The target is a bacterial urease-associated protein.

Target sequence: MLQMRPNCECCNKDLPNESAEARICTFECTFCADCADTRLKGVCPNCGGGFTVRPSRPERLLAKYPPSTERVYKPEGCGAAAA

Starting nanobody, numbered sequentially along the chain: QVQLQESGGGLVQAGGSLRLSCAASGRTDDTIAHGWYRQAPGKEREFVATIYTNGVTHYADSVKGRFTISRDNAKNTVYLQMNSLKPEDTAVYYCAARLFGYKMKGYESEEYYDYWGQGTQVTVSS

The two are predicted to dock like this:
């Protein structure tokens, strides 16, 4: 089951369940669209795989199956922001 | 364990070209990226380029447009094509490998890579 992680690992941007910007790799490392496209150029720095758009969990299921609150933030883990 | 062996270094005149090779052997099935670093005498190791197994590449600004990193998956070999060489490119060039895993730093950091080769000397004369 997807954890629905709360933020981008690269820039710490919030990625709530309804966000259209969340991108995930096969191991559910989570990034915003901008970081995935620009800093990462479409490759996950942890597994070397690609990204897909994260689906939202249906609202009626959120109370029983809440998204993760565990933040992972690695400001140096995604290459230079100035690129 | 991954073993990396660089080759192709040597002496070249400024403006010339050189192609480095890095042969990877051992347990290479977990490798997700390879990189090149260089170290001039009295300086810290400097990021040069990285390539992911899907072909995505990153370059240091000092080498963009002059150097090209590539990989031959069938030979488990990574290449660094160096064109328009300058005396400031003189250094020992190291190949590195990154395995699958989670790290706090990215491809520009030495800590990103798990295995290193012994290095090959590149000398660019003026």

All structures and binding outcomes described here come from computation, not from experiment.

## Step 1: His58Phe

His58, in the nanobody's CDR2, rests against target Lys41. Replacing it with phenylalanine is expected to enhance affinity, and this variant becomes the current lead. Phe58 keeps the contact and also reaches target Leu40 and Val43. A larger, nonpolar ring probably suits these aliphatic side chains better than the polar imidazole does.

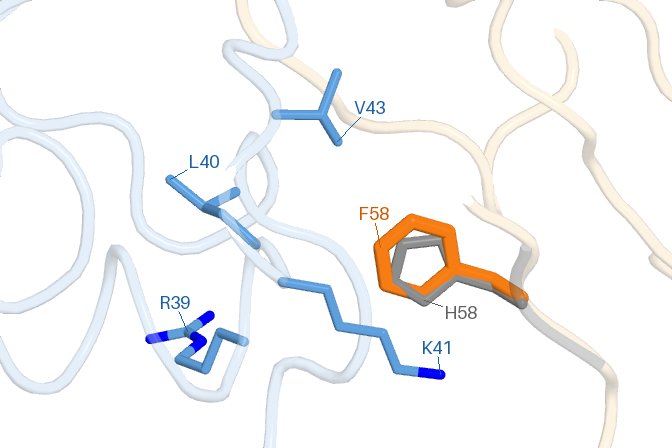
His58Phe beside target Arg39, Leu40, Lys41 and Val43, with the old side chain in gray, the new one in orange and target residues in blue. Dashes in these pictures mark polar contacts in a single prediction; the text goes by what most predictions agree on, which may be fewer bonds.

## Step 2: Tyr112Leu

This CDR3 mutation replaces a tyrosine that hydrogen-bonds to the backbone of target Pro45. Predicted affinity is much lower, and the current lead is kept. The variant cannot be placed on the target with confidence, so its contacts are unknown. Leucine is shorter and has no hydroxyl, which suggests that the hydrogen bond or the ring helps seat the nanobody.

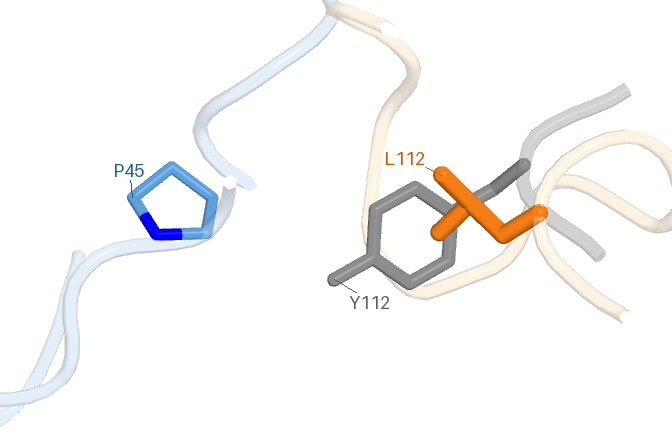
Tyr112Leu shown with target Pro45.

## Step 3: Tyr102Asn and Gly106Ile

Two CDR3 residues change together. In the current lead, Tyr102 only grazes target Asn46 and Lys74, while Gly106 shares a backbone hydrogen bond with target Glu76. The pair brings a large predicted loss and is dropped. No reliable binding geometry emerges. A branched isoleucine may obstruct a loop conformation open to glycine, although removal of the tyrosine ring could also contribute.

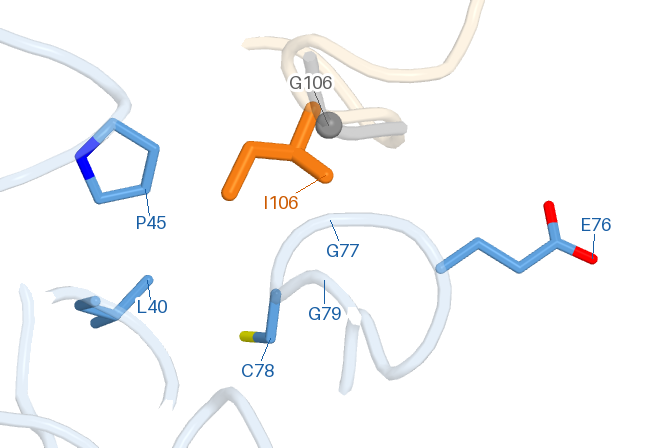
Gly106Ile near target Leu40, Pro45 and Glu76 through Gly79.

## Step 4: Tyr52Leu and Arg98Lys

Tyr52 in CDR2 lies against target Val43, and Arg98 in CDR3 makes marginal contact with target Pro45 and Asn46. With leucine and lysine in their respective places, the nanobody is a far poorer predicted binder, so the current lead stands. The modelled complex is too uncertain to interpret. Losing the broad aromatic face of Tyr52 is a plausible cause, but this step alone cannot separate the mutations.

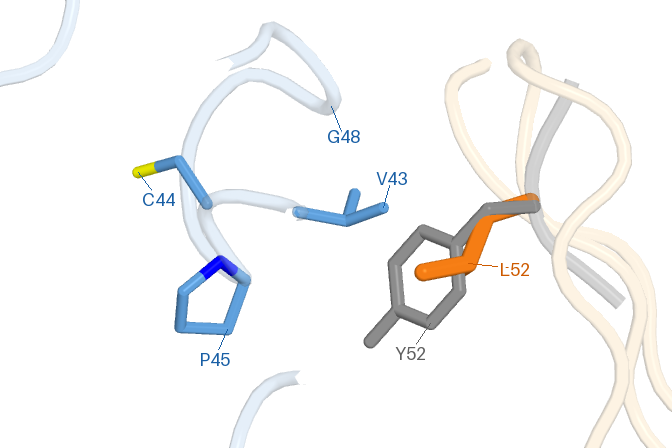
Tyr52Leu alongside target Val43, Cys44, Pro45 and Gly48.

## Step 5: Met104Tyr

Met104 in CDR3 contacts target Lys74. A tyrosine here is expected to reduce affinity and is not retained. Tyr104 meets the same lysine, so the contacts do not explain the difference. One possibility is that flexible methionine adapts to this surface more readily than a rigid ring.

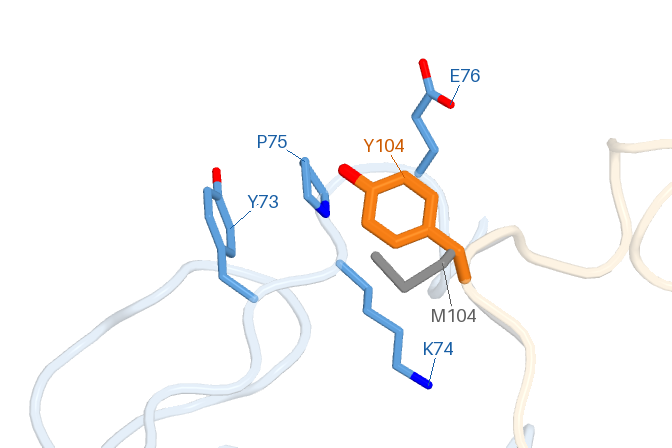
Met104Tyr with target Tyr73, Lys74, Pro75 and Glu76.

## Step 6: Asn54Arg and Arg98Lys

Both original residues are peripheral: Asn54 in CDR2 brushes target Val43 and Gly48, and Arg98 brushes target Pro45 and Asn46. The double mutation gives a predicted gain and becomes the current lead.

Arg54 extends over target Gly49 and Gly50, while Lys98 makes the same faint contacts as its predecessor. Nanobody Tyr112 also gains close contact with target Pro45. Either addition could account for the gain, so neither mutation can be credited alone. The presence of Lys98 in an improved design does point to Tyr52Leu as the likelier source of the loss in step 4.

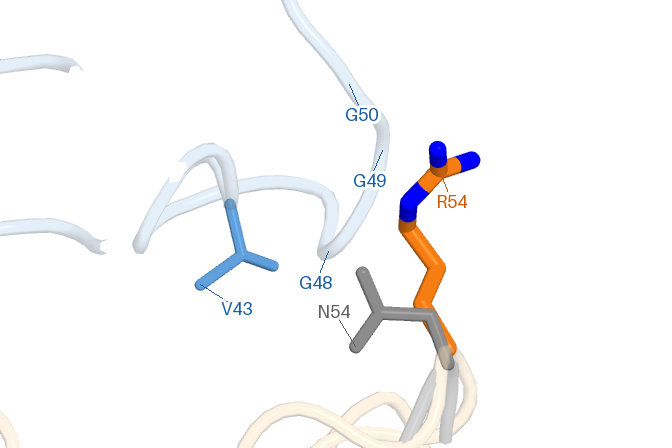
Asn54Arg near target Val43, Gly48, Gly49 and Gly50.

## Step 7: Arg54Asn and Glu108Asp

Arg54, lying over target Gly49 and Gly50, reverts to asparagine. At the same time CDR3 Glu108, which scarcely reaches target Gly79 and Ala80, is shortened to aspartate. Predicted affinity is higher, and the current lead now carries Phe58, Lys98 and Asp108.

Asn54 returns to light contact with target Val43 and Gly48. Asp108 settles against target Gly79 and hydrogen-bonds to the backbone of Ala80. The shorter side chain may position its carboxylate better for that backbone, outweighing the surrendered arginine contacts, though the mutation is not tested alone.

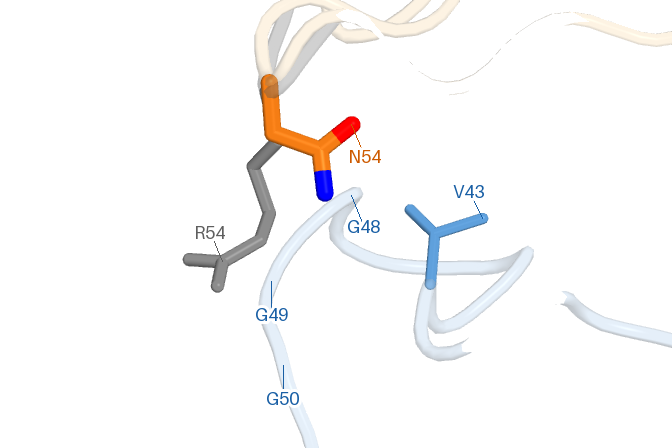
Arg54Asn beside target Val43 and Gly48 through Gly50.

## Step 8: Gly106Leu and Asp108Arg

Gly106 pairs its backbone with that of target Glu76, and Asp108 engages target Gly79 and Ala80. Introducing leucine and arginine is expected to reduce affinity sharply, and neither is carried forward.

Neither new residue holds a stable contact with the target, and the nanobody shifts. Its Phe47, Tyr52 and Tyr112 pick up target Ala80, Pro45 and Gly77, respectively. Meanwhile its Gly101 loses a backbone hydrogen bond to target Asn46, and its Tyr102 leaves target Cys29 and Asn46. The bulkier side chains probably cannot fit where CDR3 runs close to the target backbone.

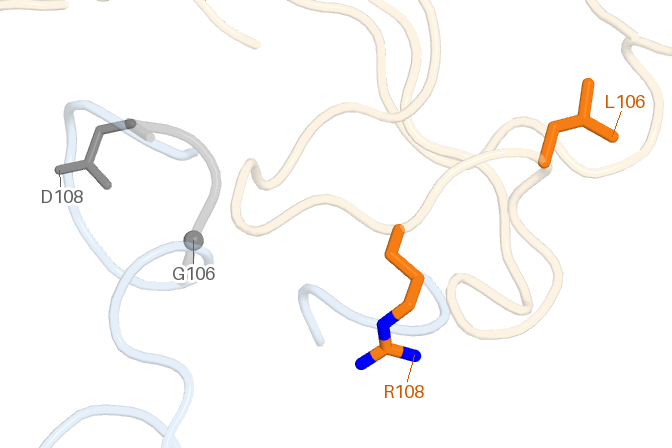
Gly106Leu and Asp108Arg, with the previous binder superimposed on the new pose.

## Step 9: Ile32Leu and Val56Ala

Ile32 in CDR1 covers target Asn46, Cys47 and Gly48, and Val56 in CDR2 sits against target Lys41 and Val43. Changing them to leucine and alanine produces a large predicted loss, leaving the current lead in place. Leu32 keeps only target Cys47 and Gly48, and Ala56 hardly reaches its two partners, although nanobody Asn54 gains contact with target Val43. Altered branching and reduced volume may each loosen the fit.

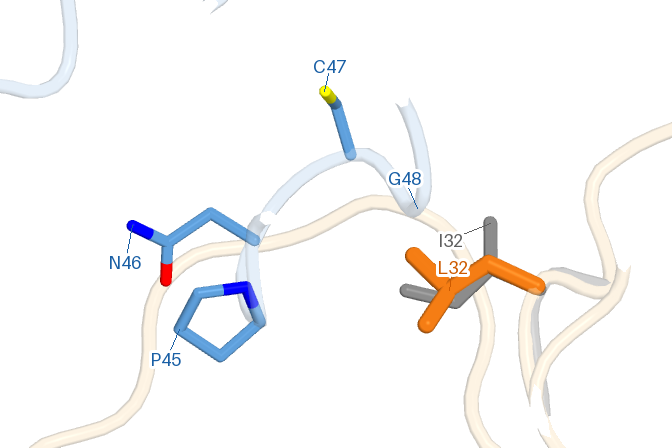
Ile32Leu with target Pro45, Asn46, Cys47 and Gly48.

## Step 10: Phe100Asn and Asp108Ser

Phe100 in CDR3 spans target Phe27, Asn46 and Cys47, while Asp108 contacts target Gly79 and bonds to the Ala80 backbone. The variant with asparagine and serine is a much poorer predicted binder and is set aside. Asn100 retains only target Cys47, Ser108 merely skims target Gly79, and nanobody Ile32 loses target Asn46. The cost likely reflects some combination of less buried nonpolar surface and the missing hydrogen bond.

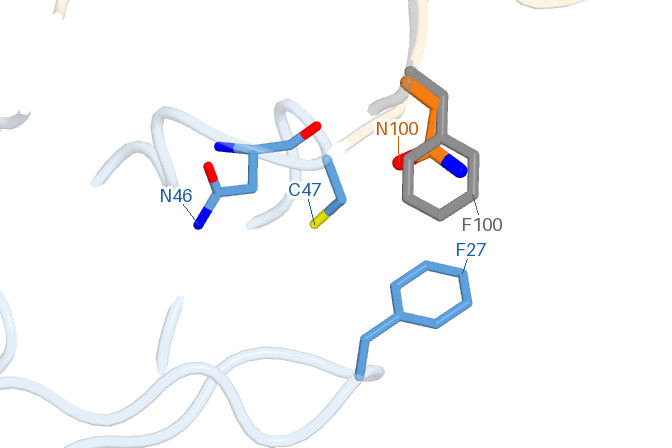
Phe100Asn next to target Phe27, Asn46 and Cys47.

## Step 11: Phe100Leu and Met104Tyr

Leucine replaces the Phe100 ring that lies on target Phe27, Asn46 and Cys47, and tyrosine replaces Met104 beside target Lys74. Predicted affinity is far lower, so the current lead is unchanged. Leu100 holds target Phe27 and Cys47 but not Asn46, and Tyr104 still meets the lysine. Met104Tyr alone gives a smaller loss in step 5, on an earlier lead, which suggests that leucine is also an incomplete substitute for the ring.

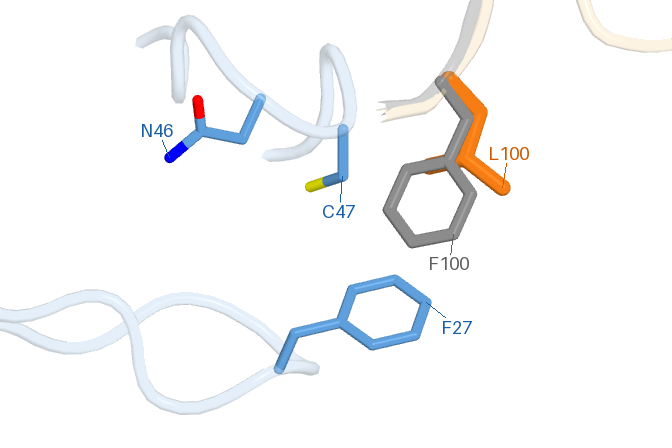
Phe100Leu shown with target Phe27, Asn46 and Cys47.

## Step 12: Asn54Gly and Tyr107Gly

Two side chains are removed: that of Asn54, in faint contact with target Val43 and Gly48, and that of CDR3 Tyr107, which rests on target Gly79. The result is a large predicted loss, and the variant is discarded.

Gly54 has no persistent partner, and Gly107 only grazes target Gly79 through Ala81. Elsewhere, nanobody Ile32 loses target Asn46 and nanobody Phe58 loses target Val43. Besides removing an aromatic surface, the glycines may make both loops less well ordered.

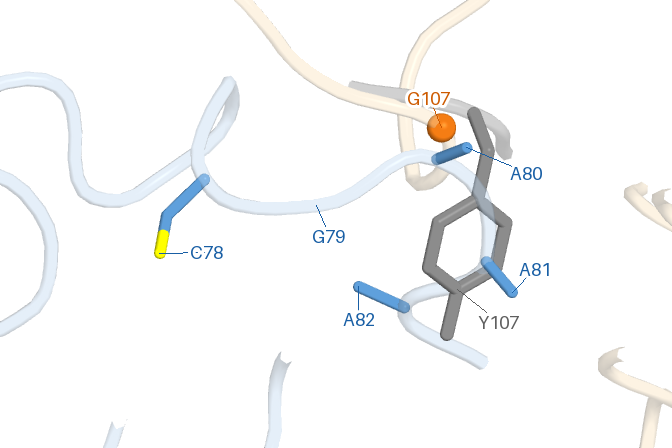
Tyr107Gly beside target Cys78 through Ala82.

## Step 13: Phe100Ile and Gly101Asp

These CDR3 neighbours share a target loop: Phe100 contacts its Asn46 and Cys47, along with target Phe27, and Gly101 pairs with the Asn46 backbone. The mutations are expected to reduce affinity substantially and are not kept.

Ile100 touches only target Phe27 and Cys47. Asp101 preserves the backbone bond and adds a salt bridge to target Lys74, but nanobody Tyr102 parts from target Cys29. The new charge pair apparently cannot offset poorer packing or the loss of glycine's conformational freedom.

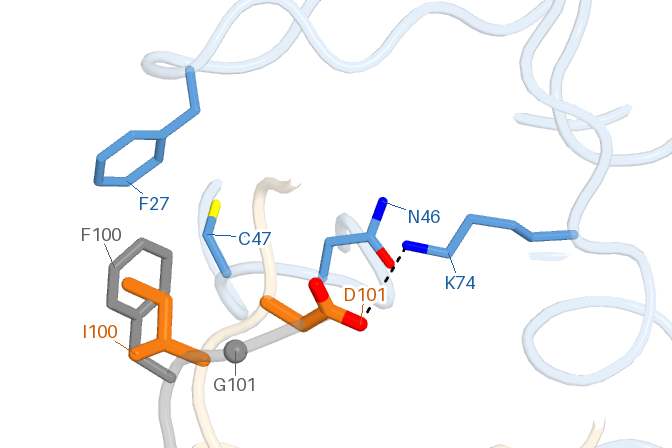
Phe100Ile and Gly101Asp with target Phe27, Asn46, Cys47 and Lys74.

## Step 14: Gly101Met

Here Gly101, the backbone partner of target Asn46, changes alone. Methionine makes the nanobody a far poorer predicted binder, and the current lead keeps its glycine. Met101 forms neither the hydrogen bond nor any other lasting contact, and adjacent Tyr102 loses target Cys29 and Asn46. A large side chain probably prevents the two backbones from approaching closely.

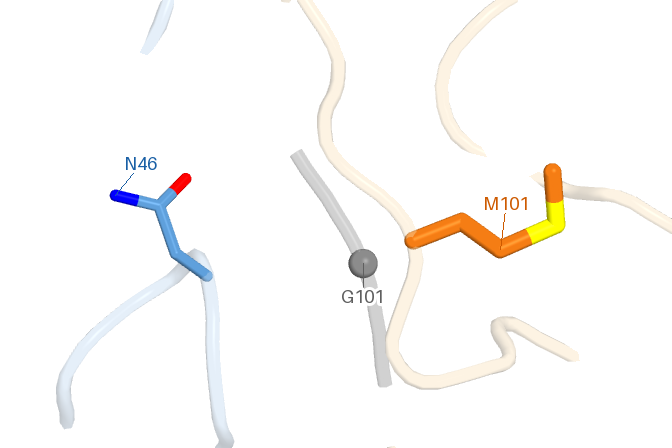
Gly101Met near target Asn46.

## Step 15: Lys103Glu and Asp108Phe

Lys103 in CDR3 hydrogen-bonds through its backbone to target Lys74, and Asp108 engages target Gly79 and Ala80. With glutamate and phenylalanine substituted, predicted affinity is much lower, and both mutations are dropped.

The Glu103 backbone bonds to target Asn46 as well as Lys74. Phe108 stays against target Gly79 but lacks the hydrogen bond to Ala80. That missing bond may explain the loss, as may the charge reversal in a loop that runs near the acidic target Glu76.

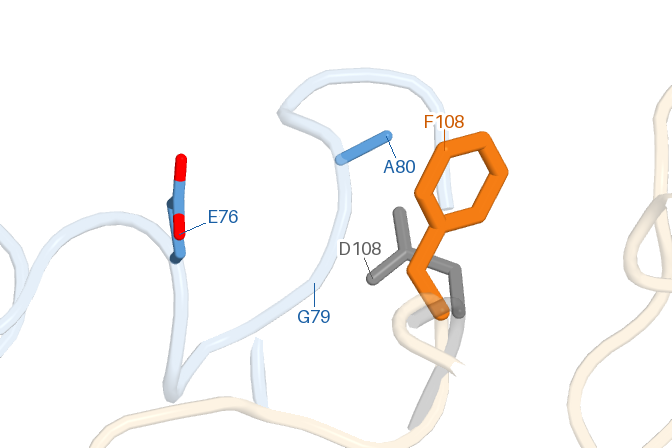
Asp108Phe alongside target Glu76, Gly79 and Ala80.

## Step 16: Phe58Ile and Asp108Glu

Phe58, which covers target Leu40, Lys41 and Val43, becomes isoleucine, and Asp108, at target Gly79 and Ala80, reverts to glutamate. A large predicted loss follows, and the current lead is retained.

Ile58 reaches only target Lys41, which loses both its contact with nanobody Val56 and its hydrogen bond to the nanobody's Thr57 backbone. Glu108 touches target Gly79 without bonding to Ala80. Both sites appear weakened, consistent with steps 1 and 7, though their shares cannot be separated.

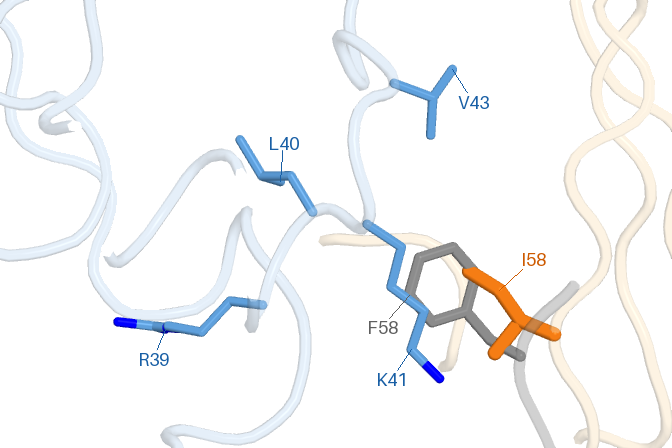
Phe58Ile with target Arg39, Leu40, Lys41 and Val43.

## Final design and target preferences

The best design is the lead from step 7, carrying His58Phe, Arg98Lys and Glu108Asp. Its predicted affinity is far higher than that of the starting nanobody, and its interface is modelled with confidence.

Final sequence: QVQLQESGGGLVQAGGSLRLSCAASGRTDDTIAHGWYRQAPGKEREFVATIYTNGVTFYADSVKGRFTISRDNAKNTVYLQMNSLKPEDTAVYYCAAKLFGYKMKGYDSEEYYDYWGQGTQVTVSS

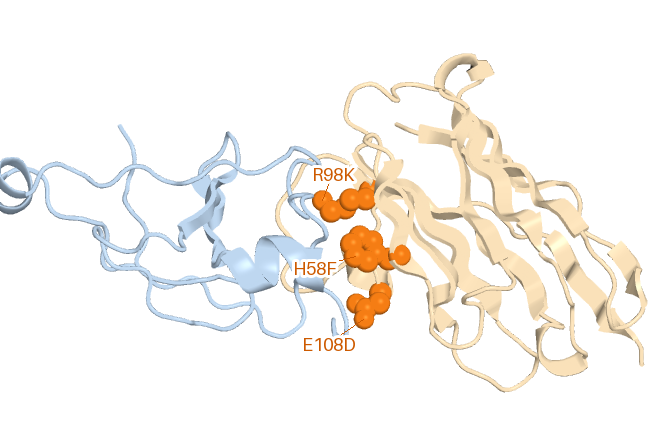
The final complex, with the target in pale blue, the binder in pale orange and side chains that differ from the start as orange spheres.

The predictions favor aromatic and well-fitted aliphatic side chains along target Leu40 to Gly48. Nanobody Phe58, on target Leu40, Lys41 and Val43, is the only gain isolated by a single mutation. Tyr112, bonded to the backbone of target Pro45, is strongly preferred to leucine. Paired mutations further support Phe100 across target Phe27, Asn46 and Cys47 and, less directly, nanobody Ile32, Tyr52 and Val56. Lys98 is tolerated, but its own benefit is unresolved.

Along target Asn46 and Lys74 to Ala80, the predictions favor a CDR3 that follows the target backbone closely. This means glycine at nanobody positions 101 and probably 106, methionine over tyrosine at 104, and apparently Tyr107 over target Gly79 and a short Asp108 bonding to target Ala80. Nanobody Lys105 forms a salt bridge with target Glu76, although no step tests it. The changes to avoid are added bulk at the CDR3 glycines, smaller replacements for the interface aromatics, and trading existing contacts for an extra salt bridge or hydrogen bond.